Mutating a minibinder against a Variovorax protein

The target is a putative zinc- or iron-chelating domain-containing protein from an unclassified Variovorax.

Target sequence, possibly a single domain: MIWLQRAASAWARPLEDVGACRSGCAHCCHIAVTISRVEAARLARASGRSLNMPTHPVRLDALETEADVINAQETLQQLPTPSPCPFLVRETCSVYEHRPIACRVLVNLDDDDLLCRHAPTYSAEVPYADARAIKALALSAQASSEFADIRDFFPA

Starting binder sequence: NDLLEEFLKALSKKFRKVIEFAEAIDDLVKKFDNKVEKEIKKNGKISKKTKKKLAKDYYKEAQKETEKYLKKVFKYAKKILKIINQ

Co-folded model of the target and the binder:
């Protein structure tokens, strides 16, 4: 996990140098964020919050058919609740040093942060860097096959 | 030492590829930083336009490197790429 987190932060840094991401931009805390059970356990330890085990997580080792893949994609795209990320406190991440991979590689490539600051659900699409490959690598390399939105592991 | 080396040999082939990937990304980041430093040394500063060009070049290389390791290590790369979002 540490090597994956380090690689994700390194991958993002040159893009952050020229992108629009800033402290206090919380748009990423209002969108769906896929994490593993291993990442959820680390967040629980770091925060002291109770870990909820999702009833129907996506299981990578159970994806056998094309229909299974389509269903998993649809599941992970949906926000389980309209609430922001449970670790968003006063517009900052309360577990910043322990961020999951998905949060480390989310870089806004716009010229400013206007879309990011004010557009949780109805916005024009924020022009994030395409991080699907590094997220897929990180998901595949983890010791867990169970994935869900962060809000499923830490309900309000 | 020999005990550490035995432990690393017992690690999965997957974990070793993660370390190699992390090192490859570090090398690309260093290449970007060196190009930025050379531009500043040459011109006294670096324009936003030039830095964005260097970052775009970095991004293309980083994407290729990431896809290389994803394909080498993981059988179901296409399926995994379909299920994840931005």
């Amino acid at each position: 996990m540490i090597w994956l987190q380090r690689a994700a932060s390194a991958w993002a840094r040159p893009l952050e140098d020229v992108g629009a991401c800033r402290s206090g931009c919380a748009h990423c805390c209002h969108i769906a964020v896929t994490i593993s059970r291993v990442e959820a356990a680390r967040l629980a330890r770091a925060s002291g919050r109770s870990l909820n085990m999702p009833t129907h997580p996506v299981r990578l080792d159970a994806l056998e058919t094309e229909a299974d893949v389509i269903n998993a994609q649809e599941t992970l795209q949906q926000l389980p609740t309209p609430s922001p990320c449970p670790f968003l406190v006063r517009e900052t991440c309360s577990v910043y040093e322990h961020r999951p991979i998905a949060c480390r590689v989310l870089v806004n490539l716009d010229d400013d942060d206007l879309l990011c600051r004010h557009a949780p659900t109805y916005s024009a699409e924020v022009p994030y860097a395409d991080a699907r490959a590094i997220k897929a690598l990180a998901l595949s390399a983890q010791a867990s096959s169970e994935f869900a939105d962060i809000r499923d592991f830490f309900p309000a | 030492n020999d005990l550490l080396e035995e432990f690393l040999k017992a690690l999965s082939k997957k974990f070793r590829k993660v370390i190699e990937f992390a090192e490859a990304i570090d090398d690309l980041v260093k290449k970007f930083d060196n190009k930025v430093e050379k531009e500043i040394k040459k011109n006294g500063k670096i324009s936003k336009k030039t830095k964005k060009k260097l970052a775009k070049d970095y991004y293309k290389e980083a994407q290729k490197e990431t896809e290389k390791y994803l394909k080498k290590v993981f059988k179901y790369a296409k399926k995994i790429l379909k299920i994840i979002n931005q």

All structures and binding effects described here are predicted by computation, and none is measured in a laboratory.

1. Problem: Would you keep the binder mutant F32→Y or drop it? Solution: Keep it; predicted binding improves over the starting design. On the binder's first helix, Y32 rests against target P14 as F32 does, and adds a hydrogen bond to target D17. The hydroxyl probably explains the gain, supplying a polar contact while preserving the ring's packing. This mutant becomes the incumbent, the best design so far and the base for further mutations.

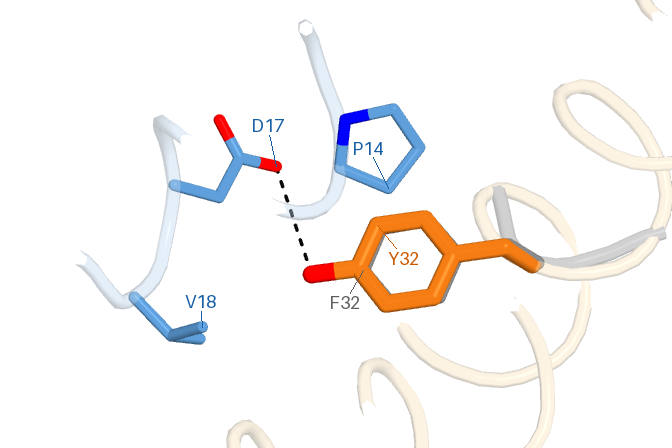
F32→Y is shown near target P14, D17 and V18, with the old side chain gray, the new one orange and target residues blue. Only one of the repeated predictions is pictured each time, with dashes for its possible hydrogen bonds; only those that persist from model to model count as bonds in the text.

2. Problem: Following V29→Y, how does the binder compare with the incumbent? Solution: It is predicted to bind worse, so the incumbent stays. Binder V29, on the first helix, sits against target A10 and P14. Y29 trades A10 for target R13, and binder D33 loses its salt bridge to R13. The bulky ring may crowd that pairing, a cost that new contacts elsewhere do not repay.

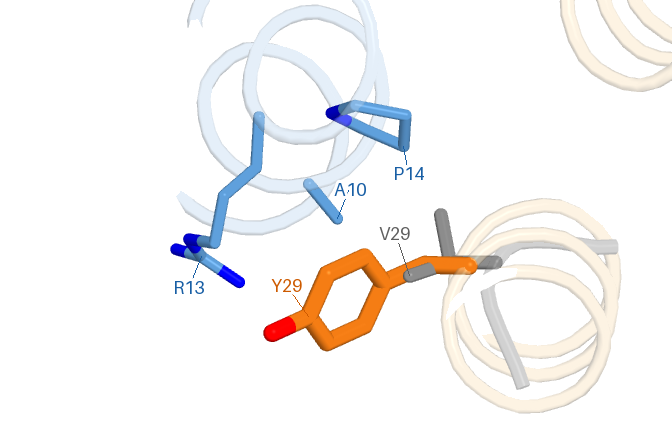
V29→Y is shown with target A10, R13 and P14.

3. Problem: Which tag fits K82→H: better, worse or tie? Solution: Worse, by prediction, and the mutation is discarded. Near the end of the binder's second helix, K82 forms a salt bridge with target E66. H82 retains contact with target V69 and gains a backbone hydrogen bond to target Q73, but the bridge disappears, as expected for a shorter, mostly uncharged side chain.

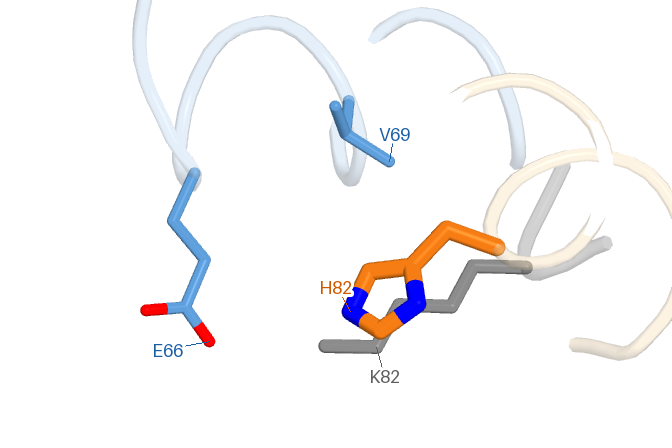
K82→H is shown with target E66 and V69.

4. Problem: Could you say whether F21→R/Y32→F/D33→Y is a favourable change? Solution: No, it is predicted to be strongly unfavourable, and the incumbent stands. On the first helix, binder F21 nestles among target A7, I134 and L137, whereas R21 only grazes L137. Binder F32 gives up the hydrogen bond to target D17; binder Y33 gains one there but forfeits the salt bridge to target R13. Charge at a hydrophobic patch is a likely culprit, though the mutations' effects cannot be separated.

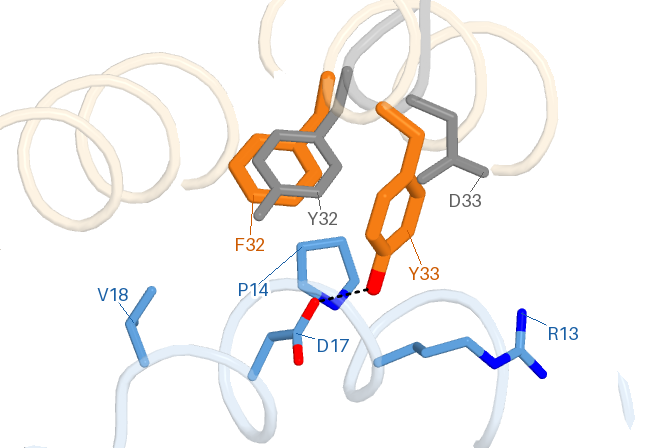
Y32→F/D33→Y is shown with target R13, P14, D17 and V18.

5. Problem: Does K51→R/A55→F/Q86→Y improve affinity for the target? Solution: No, computed affinity drops, and none is kept. On the second helix, binder R51 adds a salt bridge to target D17, and F55 reaches beyond target V18 to P14, L15 and L109. The binder's terminal residue 86 stays peripheral. Meanwhile, binder Y58 and Y59 lose their packing against target W11 and L15, respectively, so the added bulk may displace useful neighbours.

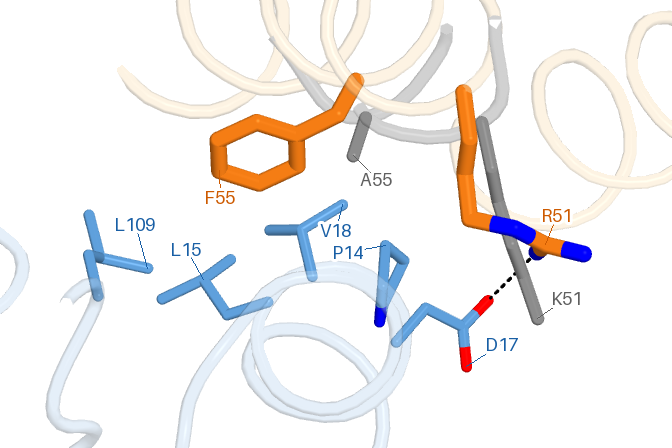
K51→R/A55→F is shown with target P14, L15, D17, V18 and L109.

6. Problem: Would you keep or drop Y32→W/F74→T/K82→R? Solution: Either way, predicted binding hardly shifts, so the incumbent remains. Binder W32 touches target P14 and D17 without the hydrogen bond. On the second helix, the smaller T74 keeps target S140 but lets go of L137 and A141. Binder R82 preserves the salt bridge to target E66 and adds a backbone hydrogen bond to Q73. Gains and losses may cancel.

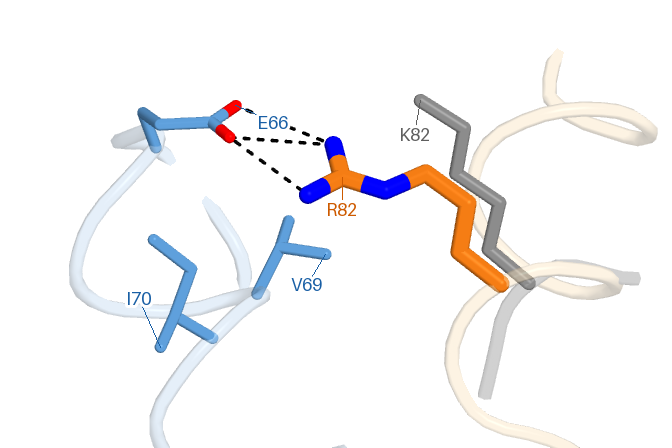
K82→R is shown with target E66, V69 and I70.

7. Problem: After F21→L, how does binding compare with the incumbent's? Solution: It is modelled as weaker, and F21 stays. Binder L21 still meets target L137 but no longer reaches A7 or I134, and binder V29 slips off target A10. Hydrophobic character alone seems insufficient here: the patch apparently needs the breadth of the ring.

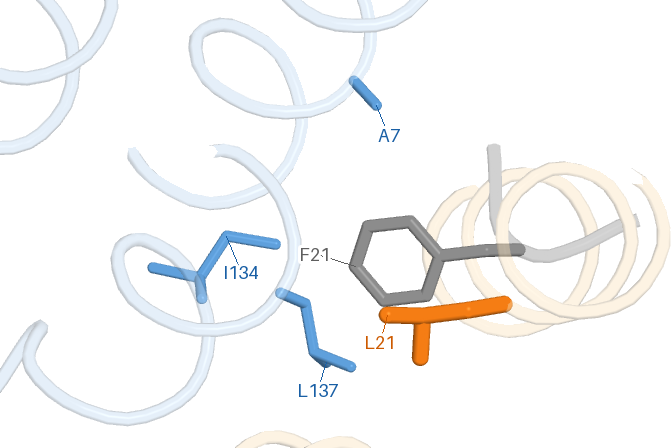
F21→L is shown with target A7, I134 and L137.

8. Problem: Is D26→E/Y32→F/L70→F better, worse or a tie? Solution: Worse in predicted binding, so it is set aside. On the first helix, binder E26 keeps the salt bridge to target R6 and adds packing against it. On the second, F70 meets target A136 and L137 just as L70 does. Binder F32 loses the hydrogen bond to target D17, and undoing that earlier gain plausibly contributes to the decline.

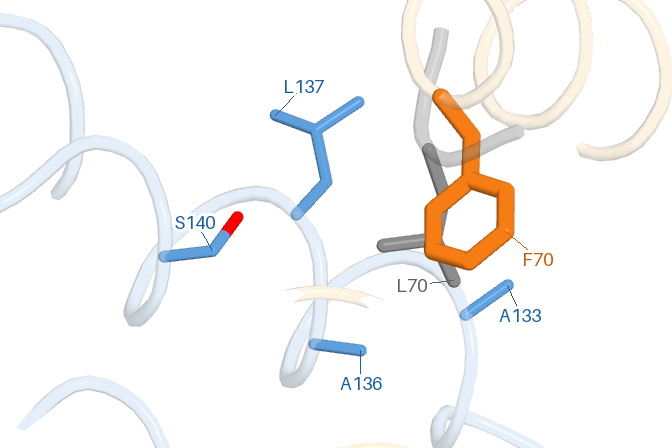
L70→F is shown with target A133, A136, L137 and S140.

9. Problem: Would you call I83→L favourable for binding? Solution: It is predicted to be neutral, and the incumbent is retained. Binder I83, late in the second helix, lies against target L63 and V69, while the differently branched L83 finds no lasting partner. That packing appears to contribute little.

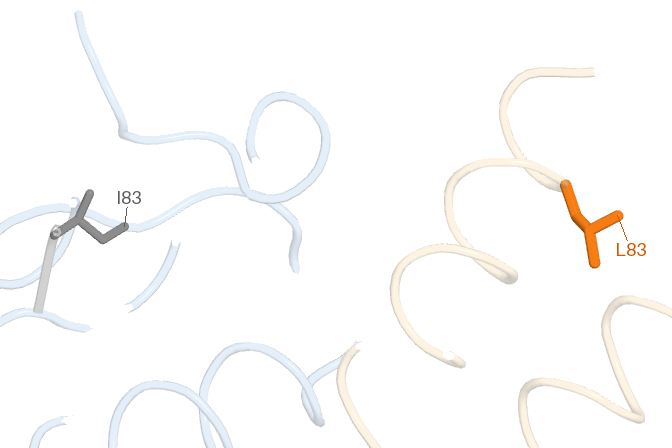
I83→L is shown with the old binder laid onto the new pose and no target residue near enough to draw.

10. Problem: Can you tell whether F74→Y improves affinity? Solution: Computed affinity is about steady, so F74 remains. Binder F74 touches target L137, S140 and A141, while the more polar Y74 keeps only S140. The contacts do not explain why this loss is tolerated.

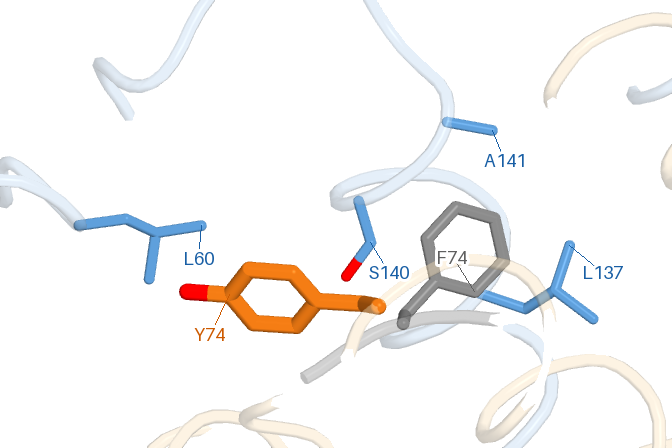
F74→Y is shown with target L60, L137, S140 and A141.

11. Problem: Should the V29→F mutant be kept or dropped? Solution: Drop it; predicted binding suffers greatly. Like Y29, binder F29 keeps target P14 but leaves A10 for R13, and the salt bridge from binder D33 to R13 again breaks. The shared pattern suggests that an aromatic ring is too large here, although it does not explain why phenylalanine fares worse than tyrosine.

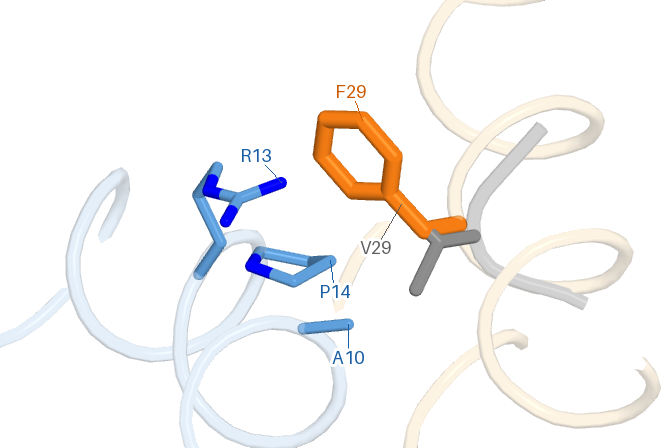
V29→F is shown with target A10, R13 and P14.

12. Problem: Following V18→F/F21→D/K82→N, how does the binder compare with the incumbent? Solution: It is expected to bind far worse and is discarded. None of the new side chains holds on to the target. On the first helix, binder position 18 loses target L4, and position 21 loses target A7, I134 and L137; binder position 82 loses target E66 and V69. A short, charged aspartate is probably a poor match for the hydrophobic patch, but the other mutations may share the blame.

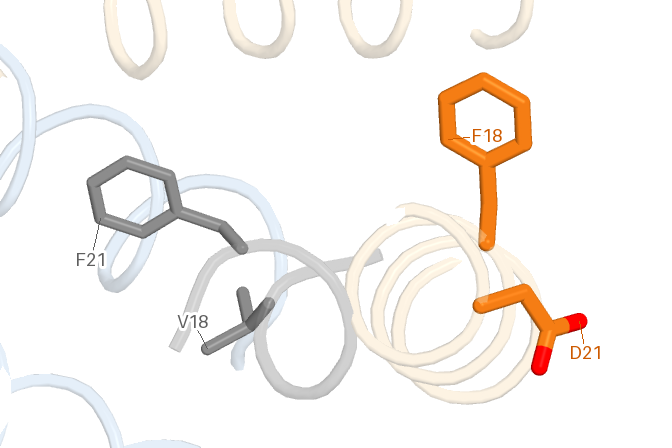
V18→F/F21→D is shown with the old binder laid onto the new pose and no target residue near enough to draw.

13. Problem: How would you tag K14→Q/K79→D/L81→F: better, worse or tie? Solution: Better, by prediction, and this mutant becomes the incumbent. On the first helix, binder Q14 hydrogen-bonds to the backbone of target S140, which K14 only brushes in the previous incumbent. On the second, D79 gives up the faint contacts of K79 with target L63, E64 and V69. Binder position 81 changes partners, from target R132, A133 and A136 to L60, D61 and S145. Binder L70 also gains target A133, and binder V73 gains target L137. The helix seems to settle differently, though no single mutation can take the credit.

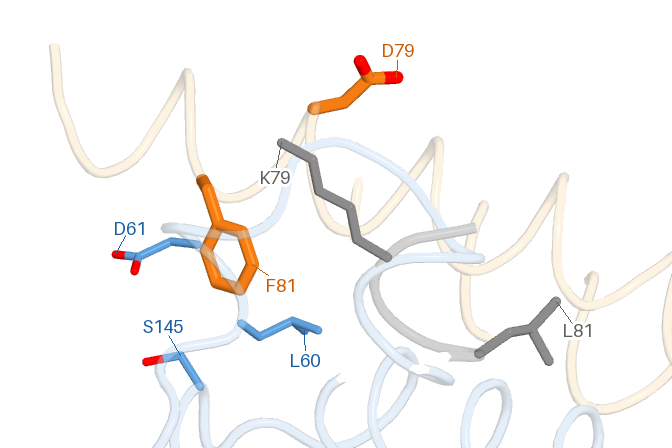
K79→D/L81→F is shown with target L60, D61 and S145, the old binder laid onto the new pose.

14. Problem: Is Q63→V/A77→P/F81→L a favourable change? Solution: No, it is computed to be unfavourable, and the incumbent holds. All three lie on the binder's second helix. V63 cannot make the side-chain hydrogen bond that Q63 offers the backbone of target D130, P77 loses alanine's contact with target S140, and L81 leaves target L60, D61 and S145 for R132. The pose shifts as well. Proline may distort the helix, but its effect is not isolated.

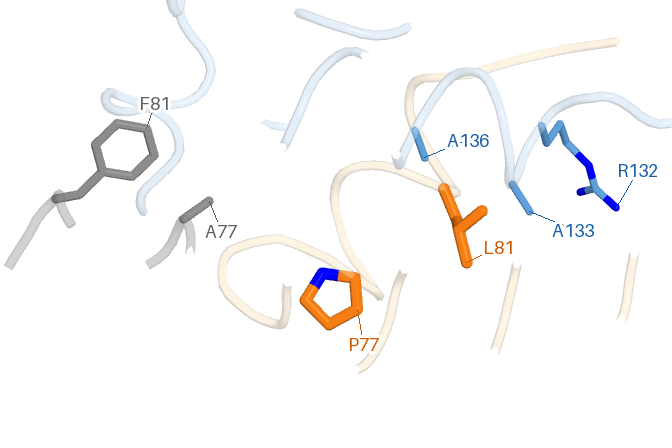
A77→P/F81→L is shown with target R132, A133 and A136, the old binder laid onto the new pose.

15. Problem: Does F15→D raise the binder's affinity? Solution: No, predicted affinity falls, and F15 stays. On the first helix, binder F15 leans against target W3, while D15 makes no stable contact. A small carboxylate is presumably a poor substitute for a ring beside tryptophan. Contacts from binder L70, V73 and K78 also lapse, suggesting that the disturbance spreads to the second helix.

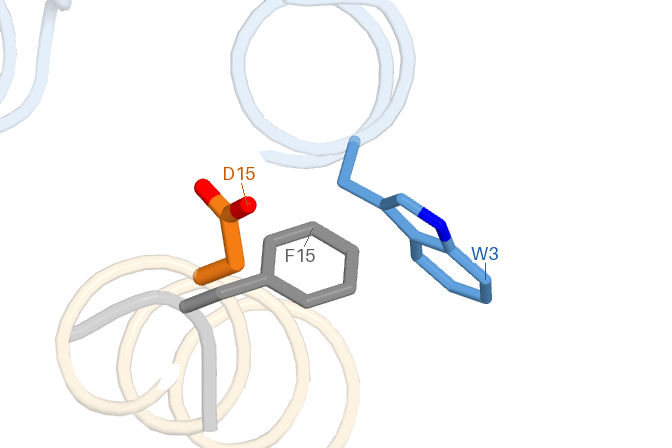
F15→D is shown with target W3.

16. Problem: Would you keep D26→H/K51→G/F74→Y or drop it? Solution: Either way; modelled binding is about the same, and the incumbent stays. Binder H26 settles against target A10, which D26 only skims. Binder G51, lacking a side chain, loses target D17 and nearly loses V18. Binder Y74 preserves the ring's packing and adds hydrogen bonds to the backbone of target L63 and T65. These gains may offset the loss at position 51.

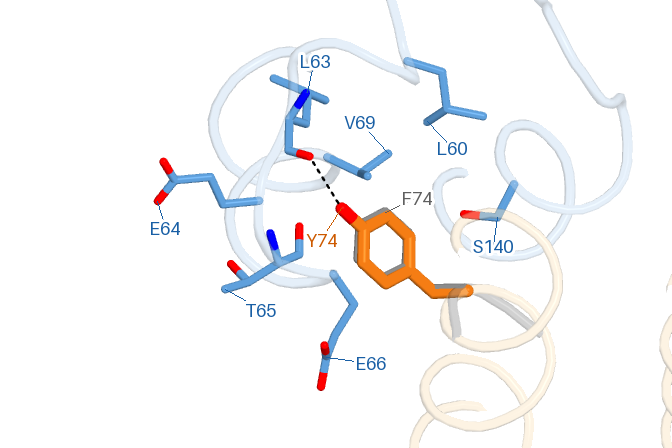
F74→Y is shown with target L60, L63, E64, T65, E66, V69 and S140.

The best design overall is mutant 13, which carries K14→Q/F32→Y/K79→D/L81→F and is predicted to bind far better than the starting design.

Final binder sequence: NDLLEEFLKALSKQFRKVIEFAEAIDDLVKKYDNKVEKEIKKNGKISKKTKKKLAKDYYKEAQKETEKYLKKVFKYAKDIFKIINQ

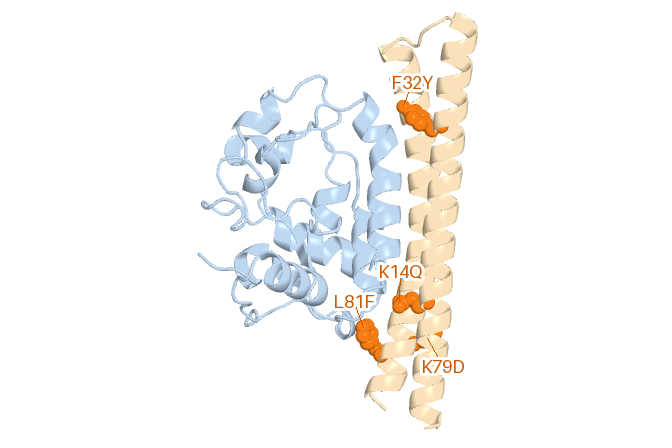
The whole final complex is shown with the target pale blue, the binder pale orange and the side chains that differ from the start as orange spheres.

What does this target want from a binder? On the first helix, the predictions favour hydrophobic side chains of fitting size: F15 against target W3, a broad F21 across target A7, I134 and L137, and a compact V29 against target A10 and P14. Beside them, binder Y32 hydrogen-bonds to target D17, the only improvement traced to a single mutation, and binder D33 pairs with target R13.

On the second helix, the favoured design has a small A55 near target V18, with Y58 and Y59 covering target W11, P14 and L15. Polar Q63 meets the backbone of target D130, hydrophobic L70 and V73 cover target L137, and aromatic F81 lies against target L60, D61 and S145. The support for binder F81 comes as a package with Q14 and D79. Binder position 74 accepts either phenylalanine or tyrosine, and position 83 tolerates leucine.

The predictions argue against aromatic rings at binder position 29, aspartate at 15, and a smaller or charged residue at 21. Bulk at 55 and proline at 77 are also suspect, though each appears only alongside other mutations. Above all, the predictions favour adding a contact while leaving the central hydrophobic packing intact.